Client: The target is a plastid lipid-associated protein/fibrillin conserved domain-containing protein from Mesangiospermae.

Target sequence: MERLSAKESLLLAFKDAGGFEALVTGKLTDLQRIDVNERIIGLERLNPTPRPTTSPFLEGGWNFEWFGSGNPGFFTATFFFERFPSSLANLSKMDVAIKDGYSKITANFKFLNSIESKFVLSAKLSVEGPLRMKEEYVEGHLESPTIVEERVPEQLKGPFNQAVATMQQVPVPVRDAVTSGLRFPLNGTFQRMFMISYLDEEILVIRDTAGIPEVLTRSGAPSPPITDPMSEYES

Starting minibinder sequence: MSEEDEDDEFERFRRRRRRRRRRLRRYLEEISELKDEIMDILDNNEDLDVEDLIRIFSLLRRIIFIMMLSFVPDD

This is the structural model for those sequences.
Amino acid sequence: MERLSAKESLLLAFKDAGGFEALVTGKLTDLQRIDVNERIIGLERLNPTPRPTTSPFLEGGWNFEWFGSGNPGFFTATFFFERFPSSLANLSKMDVAIKDGYSKITANFKFLNSIESKFVLSAKLSVEGPLRMKEEYVEGHLESPTIVEERVPEQLKGPFNQAVATMQQVPVPVRDAVTSGLRFPLNGTFQRMFMISYLDEEILVIRDTAGIPEVLTRSGAPSPPITDPMSEYES
Amino acid sequence: MSEEDEDDEFERFRRRRRRRRRRLRRYLEEISELKDEIMDILDNNEDLDVEDLIRIFSLLRRIIFIMMLSFVPDD
């Protein structure tokens, strides 16, 4: 009851602040930021998972709902999007999939509300303690764009369709480098440490070494059934 | 623990912070330049043609790449 109320209170604070779009475009007031921070701290005190790094609930899909002030990647995003036409470009979603000792962070961008482009960061996860994890970044990949033509403004449909066709006529080696994505090995040279300060079936809160929080919610895919390790030997 | 080991840790910490600040500054400068280029295309053209759209998309993809690199901590 108390934990459920704190979870609902936090999620409502995200919605009242204007959601992920308001966060990305820098349209939050200082009062909203303080209010959210207080609710995060309130929820963390109620953490039902004493050793979250080995919990089966950690695996699965998670949507980013909140990045605390001081996150350099998110600062860069707000720097660009704050005064840029959102109908031309926006960051619509960020999520992470955690499975089998890997994390895959996906940022989903939309252009003209009709072109989706995804950037994926792949990392190896390792347990460094009951609360502590290490992410070693392995690869970055900018995926080929996908198109939903019905959302393109009428005056731009002609030039837009020609631009797409022109990009498809680029020689295969160059086209594959652009369309199959720009892959960049990171080779574990870049890494971060973080702690899991809260974990349940629906919400994940992590904090980096500067104490900056990131709040995530389950992406709507059902968690795998909770099984103990012994059930794997019964077949 | 020797004073030399402690000084090495402090110096390593300071160097890492300086590199992070310089890297972020370079990212912001590059994003700003690319953003200005997009805005110039938009301001100077009442109607966008194919070449304009290709240029804008190329610039946006470069910005996305830099933006996502800023989520990767440390060199």

Consultant: All structures and binding effects discussed here are computed, not measured.

Client: What happens with L60K, R61A and D75A together?

Consultant: The combination is predicted to be severely damaging, leaving no reliable binding pose. In the starting binder's second helix, Leu60 nestles against target Phe80, Phe84, Ala89 and Phe111, while Arg61 hydrogen-bonds to target Ser117 and nearby backbone. Binder Asp75 has no lasting contact. Burying lysine's charge among phenylalanines is a plausible cause, though no mutation is isolated.

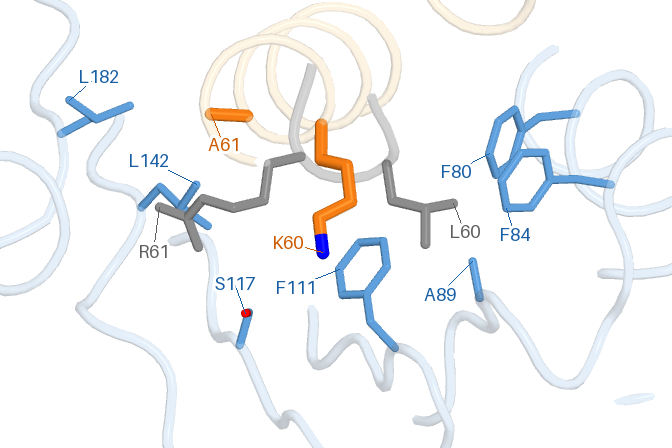
R61A and L60K near target Phe80, Phe84, Phe111 and Ser117, with old side chains gray, new ones orange and target residues blue. Dashes in these pictures mark polar contacts in a single prediction; only those that persist from model to model count as bonds in the text.

Client: And I31E, I38F and I54H?

Consultant: Predicted affinity decreases sharply, again without a dependable pose. Originally, the binder's first-helix Ile31 and Ile38 cover target Phe79, Phe80 and Phe84, and its second-helix Ile54 meets target Ala163, Thr166 and Met167. Glutamate and histidine probably suit these largely nonpolar surfaces poorly, but blame cannot be apportioned.

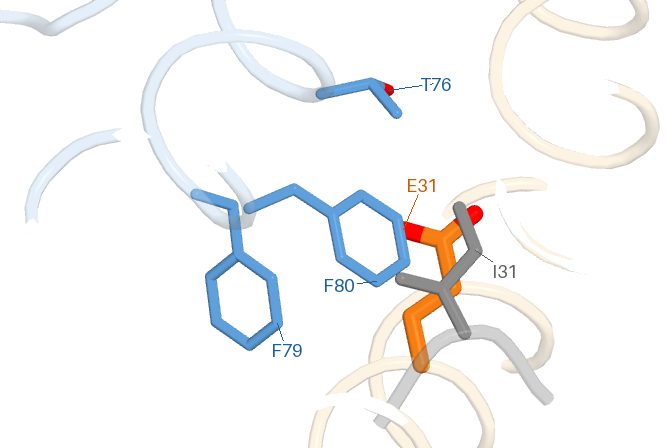
I31E beside target Thr76, Phe79 and Phe80.

Client: What about K35R, in the first helix?

Consultant: It is predicted to be tolerated, with no clear gain, so the starting design remains the current lead. Arginine retains lysine's hydrogen bond to the target Phe80 backbone and adds one to that of Phe79. Both residues put positive charge near target Arg83, which may limit the benefit.

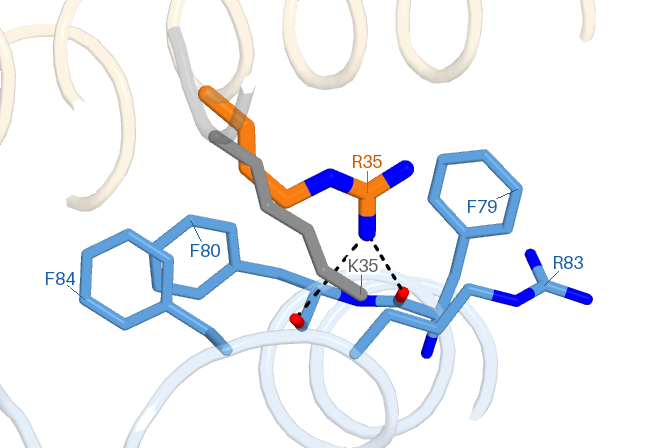
K35R with target Phe79, Phe80, Arg83 and Phe84.

Client: How does F57Y fare, in the second helix?

Consultant: It is predicted to bind more tightly and becomes the current lead. The ring trades target Leu112, Ile115 and Phe160 for Phe111 and Pro145, and tyrosine hydrogen-bonds to target Ser117, which binder Arg61 releases. The likely advantage is a hydroxyl that satisfies a polar partner while the ring stays packed.

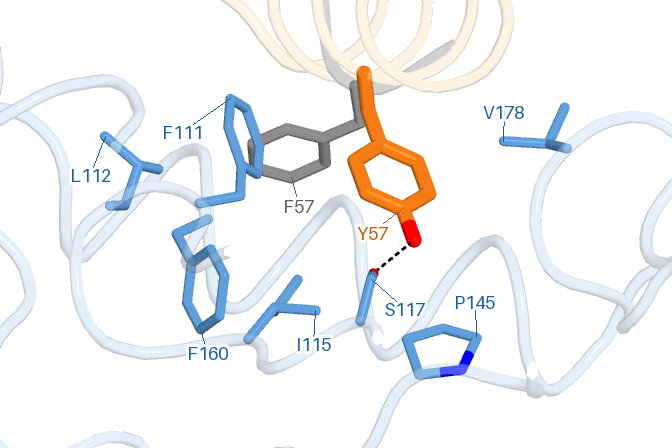
F57Y among target Phe111, Leu112, Ser117, Pro145 and Phe160.

Client: With Tyr57 in place, what does M39I do?

Consultant: Predicted affinity is essentially unchanged, and the mutation is not kept. The binder's first-helix Met39 touches target Phe84, whereas the shorter isoleucine finds no stable partner. That contact appears dispensable.

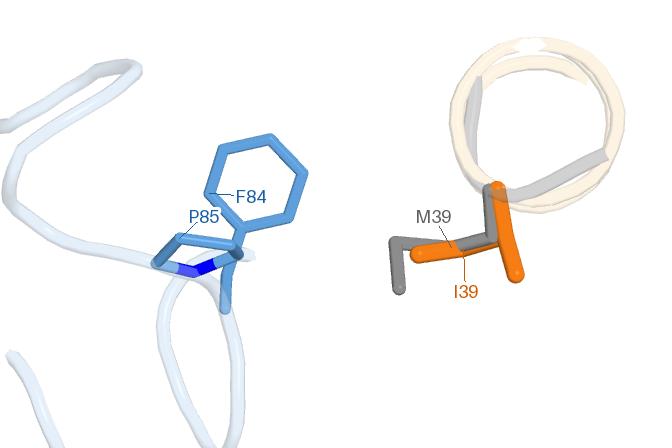
M39I near target Phe84 and Pro85.

Client: Suppose we combine I31K, K35I and R61A?

Consultant: That design is strongly disfavored by the calculation. Binder Lys31 loses target Phe79 and only grazes Phe80. Binder Ile35 still packs but cannot hydrogen-bond through its side chain, and Ala61 gives up arginine's backbone bonds while scarcely reaching target Leu142. Any of these losses could contribute.

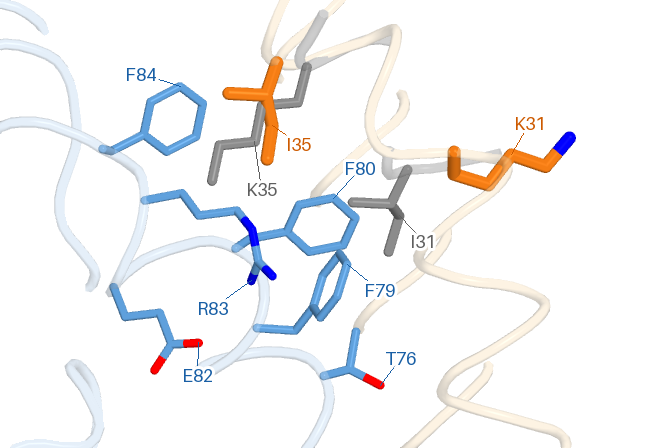
K35I and I31K beside target Phe79, Phe80, Arg83 and Phe84.

Client: And K35R with V72Q and D74F, the latter two in the binder's tail?

Consultant: This is a poorer predicted binder. Binder Val72 lies against target Leu121, Tyr137 and Phe190, but glutamine only brushes that region. Binder Phe74 makes no persistent contact, where aspartate made faint ones. Since K35R alone is neutral in the starting design, I suspect the tail, especially polar glutamine at a hydrophobic patch.

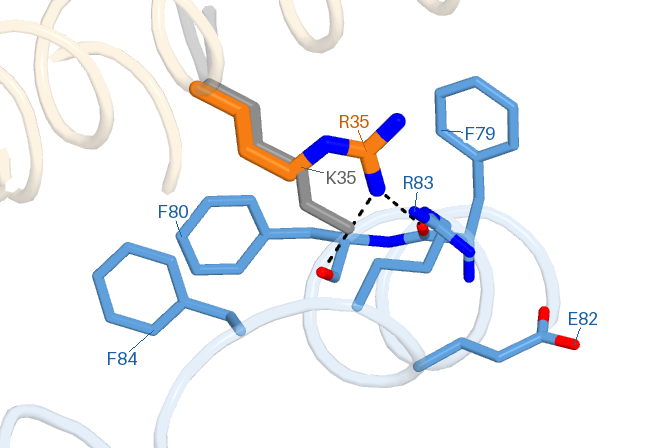
K35R alongside target Phe79, Phe80 and Phe84.

Client: What comes of L53V, I63V and I64V in the second helix?

Consultant: Predicted affinity decreases. Binder Val53 exchanges target Phe160 for Ala163, while Val63 and Val64 keep their aromatic partners. Elsewhere, binder Ile56 loses its packing and Tyr57 its bond to target Ser117. Shrinking these side chains together may disturb how the helix sits.

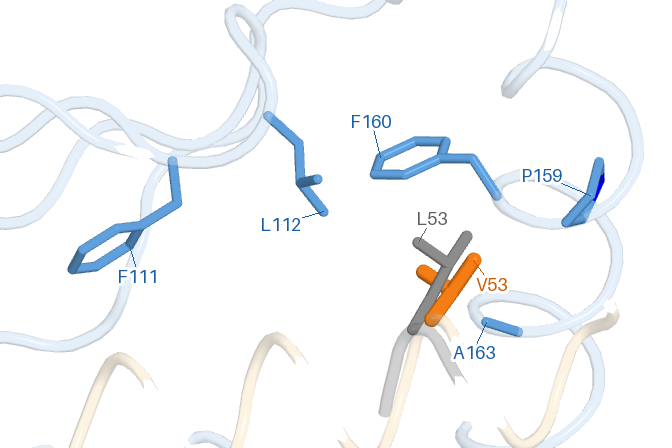
L53V near target Pro159, Phe160 and Ala163.

Client: How about K35L, I63M and D74N?

Consultant: The design is predicted to bind far more weakly. Binder Leu35 forfeits the hydrogen bond to target Phe80, Met63 still touches that residue, and Asn74 rests on target Phe190. Binder Met39, Ile56 and Met68 also shed contacts. The missing bond may matter, but these mutations are not separated.

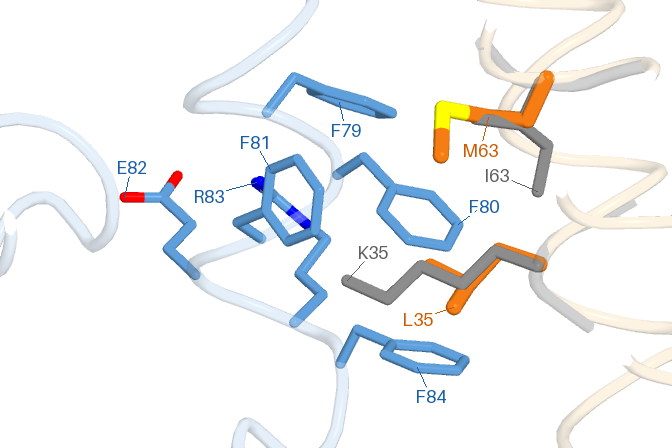
K35L and I63M around target Phe80, Arg83 and Phe84.

Client: What does I64W do alone?

Consultant: It is predicted to be tolerated, but the current lead stays. Tryptophan retains target Phe109 and loses Phe119, and binder Val50 and Leu53 lose some packing farther along the helix. The site seems to accept a bulkier hydrophobic group without rewarding it.

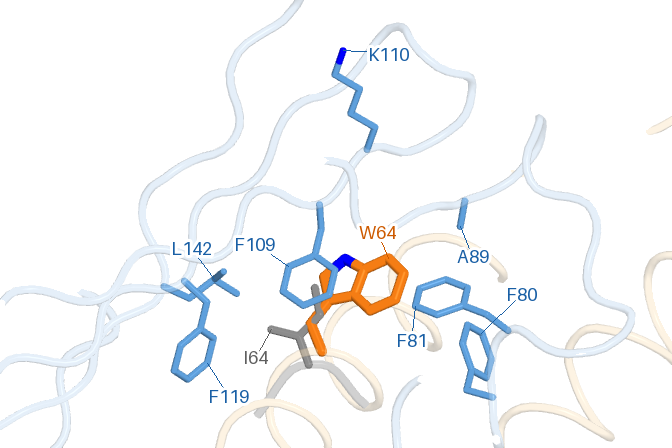
I64W with target Phe109 and Phe119.

Client: And L53M?

Consultant: The calculation disfavors it. Methionine keeps target Pro159 but loses Phe160, and binder Leu42 and Ile56 leave target Leu88, despite new contacts elsewhere. Valine also misses Phe160, suggesting that leucine's shape fits this spot better.

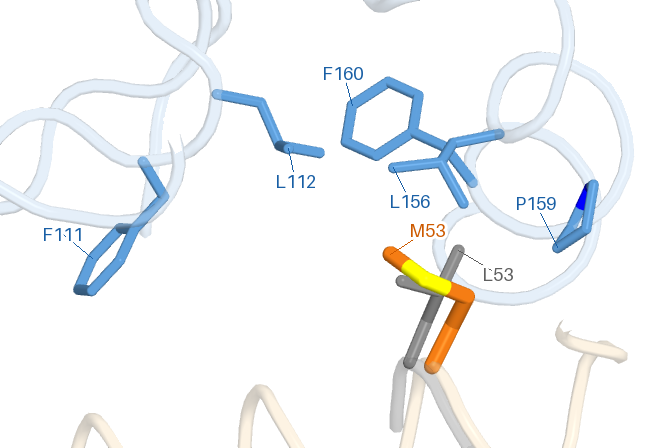
L53M beside target Pro159 and Phe160.

Client: What about R61L?

Consultant: Predicted binding stays about level, so it is not adopted. Leucine preserves the contact with target Leu142 but drops arginine's hydrogen bonds to the backbone of target Val178 and Ser180. Those bonds appear inessential.

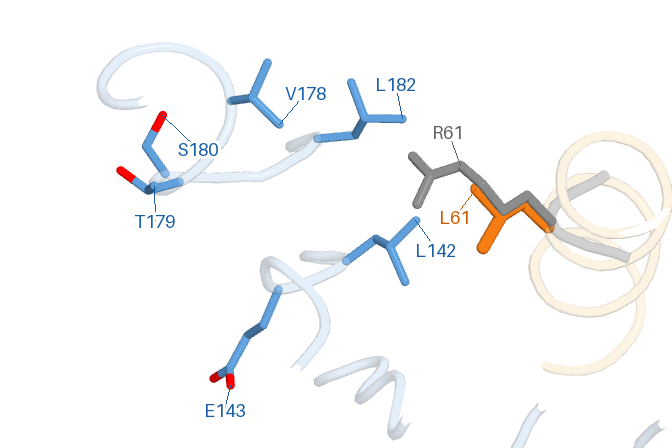
R61L near target Leu142, Val178 and Ser180.

Client: How do L42F, R61Y and V72P fare together?

Consultant: They are predicted to be highly damaging. The binder's first-helix Phe42 keeps target Leu88, Tyr61 meets target Leu142 and Leu182 without arginine's bonds, and Pro72 loses target Leu121. Binder Lys35 also loses its backbone bond. Added bulk and a stiffer tail could both interfere.

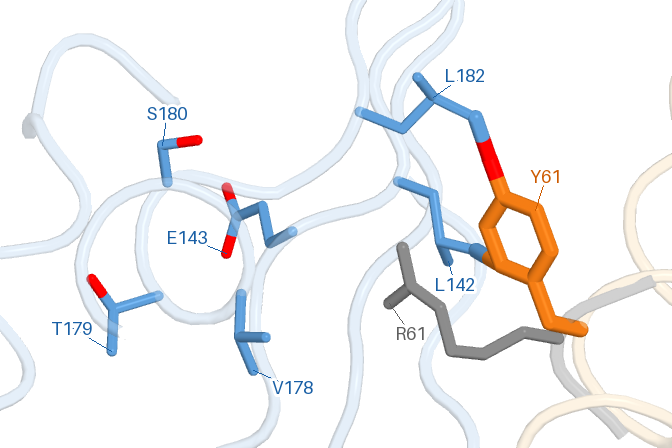
R61Y with target Leu142, Val178 and Leu182.

Client: And R61Y by itself?

Consultant: Predicted affinity decreases, though less than with the triple mutation. Tyrosine again trades the backbone bonds for packing on target Leu182. Leucine loses those bonds harmlessly, so the rigid aromatic ring may be the problem, although the contacts do not show why.

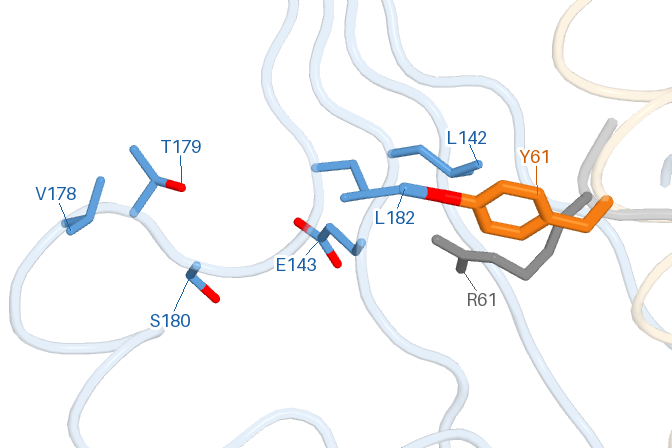
R61Y beside target Leu142, Ser180 and Leu182.

Client: What happens with M67I, V72I and D74F?

Consultant: The combination is predicted to be advantageous and becomes the current lead. In the binder's second helix, Ile67 keeps target Ala77 and Phe80, exchanging Phe81 and Phe109 for Thr76. Binder Ile72 swaps target Tyr137 for Phe184, and Phe74 settles on target Leu186 and Phe190. A more hydrophobic tail plausibly helps, but no single mutation earns the credit. Phe74 finds no such footing alongside Gln72, so its context seems to matter.

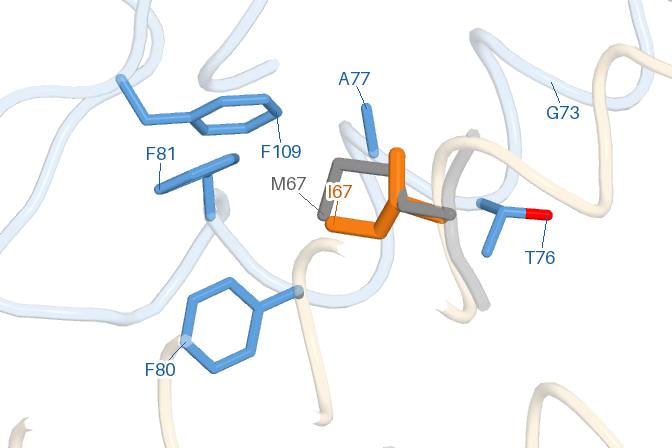
M67I among target Thr76, Ala77, Phe80, Phe81 and Phe109.

Client: From there, what does I67Y do?

Consultant: It makes a much poorer predicted binder. Tyrosine leaves target Phe80 and reaches Leu91, Met94 and Phe109, while binder Met68 loses target Phe109. The ring probably crowds a pocket that accommodates methionine or isoleucine, and may bury its hydroxyl without a partner.

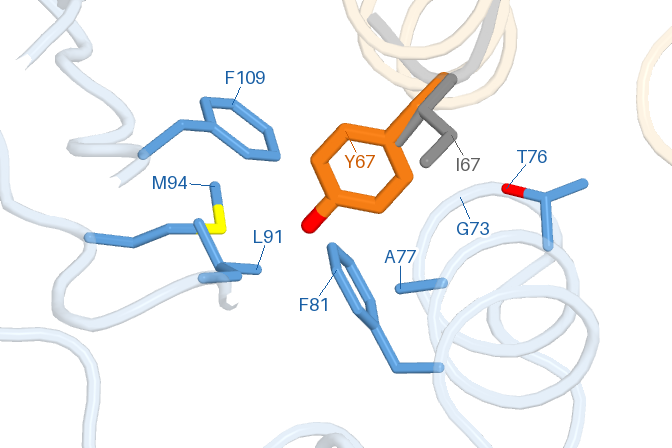
I67Y near target Ala77, Leu91, Met94 and Phe109.

Client: Which design is best overall?

Consultant: The one carrying F57Y, M67I, V72I and D74F, which is predicted to bind more tightly than the starting design, with a confidently modelled interface.

Final sequence: MSEEDEDDEFERFRRRRRRRRRRLRRYLEEISELKDEIMDILDNNEDLDVEDLIRIYSLLRRIIFIIMLSFIPFD

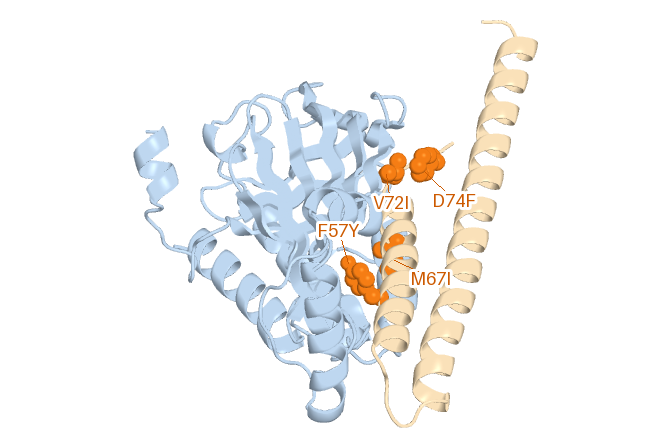
The whole final complex, with the target pale blue, the binder pale orange and side chains that differ from the start as orange spheres.

Client: What does this target want from a binder?

Consultant: The predictions favor broad hydrophobic coverage of its phenylalanine-rich surface, with selected hydrogen bonds. In the binder's first helix, that means nonpolar Ile31 against target Phe79 and Phe80, and lysine or arginine at 35 to reach the backbone. In the second, they favor Leu53, Tyr57 bonded to target Ser117, hydrophobic residues at 60 and 64, and a nonaromatic hydrophobic one at 67. Binder Met68, Ser70 and Phe71 also contact the target, but are never varied. In the tail, Ile72 and Phe74 together suit the patch around target Phe190.

Binder positions 39, 61 and 64 allow some latitude, but the predictions argue against tyrosine at 61 or 67 and methionine at 53. Charge at 31 or 60, loss of the hydrogen-bond donor at 35, and glutamine or proline at 72 also look unfavorable, though that evidence comes only from combined mutations.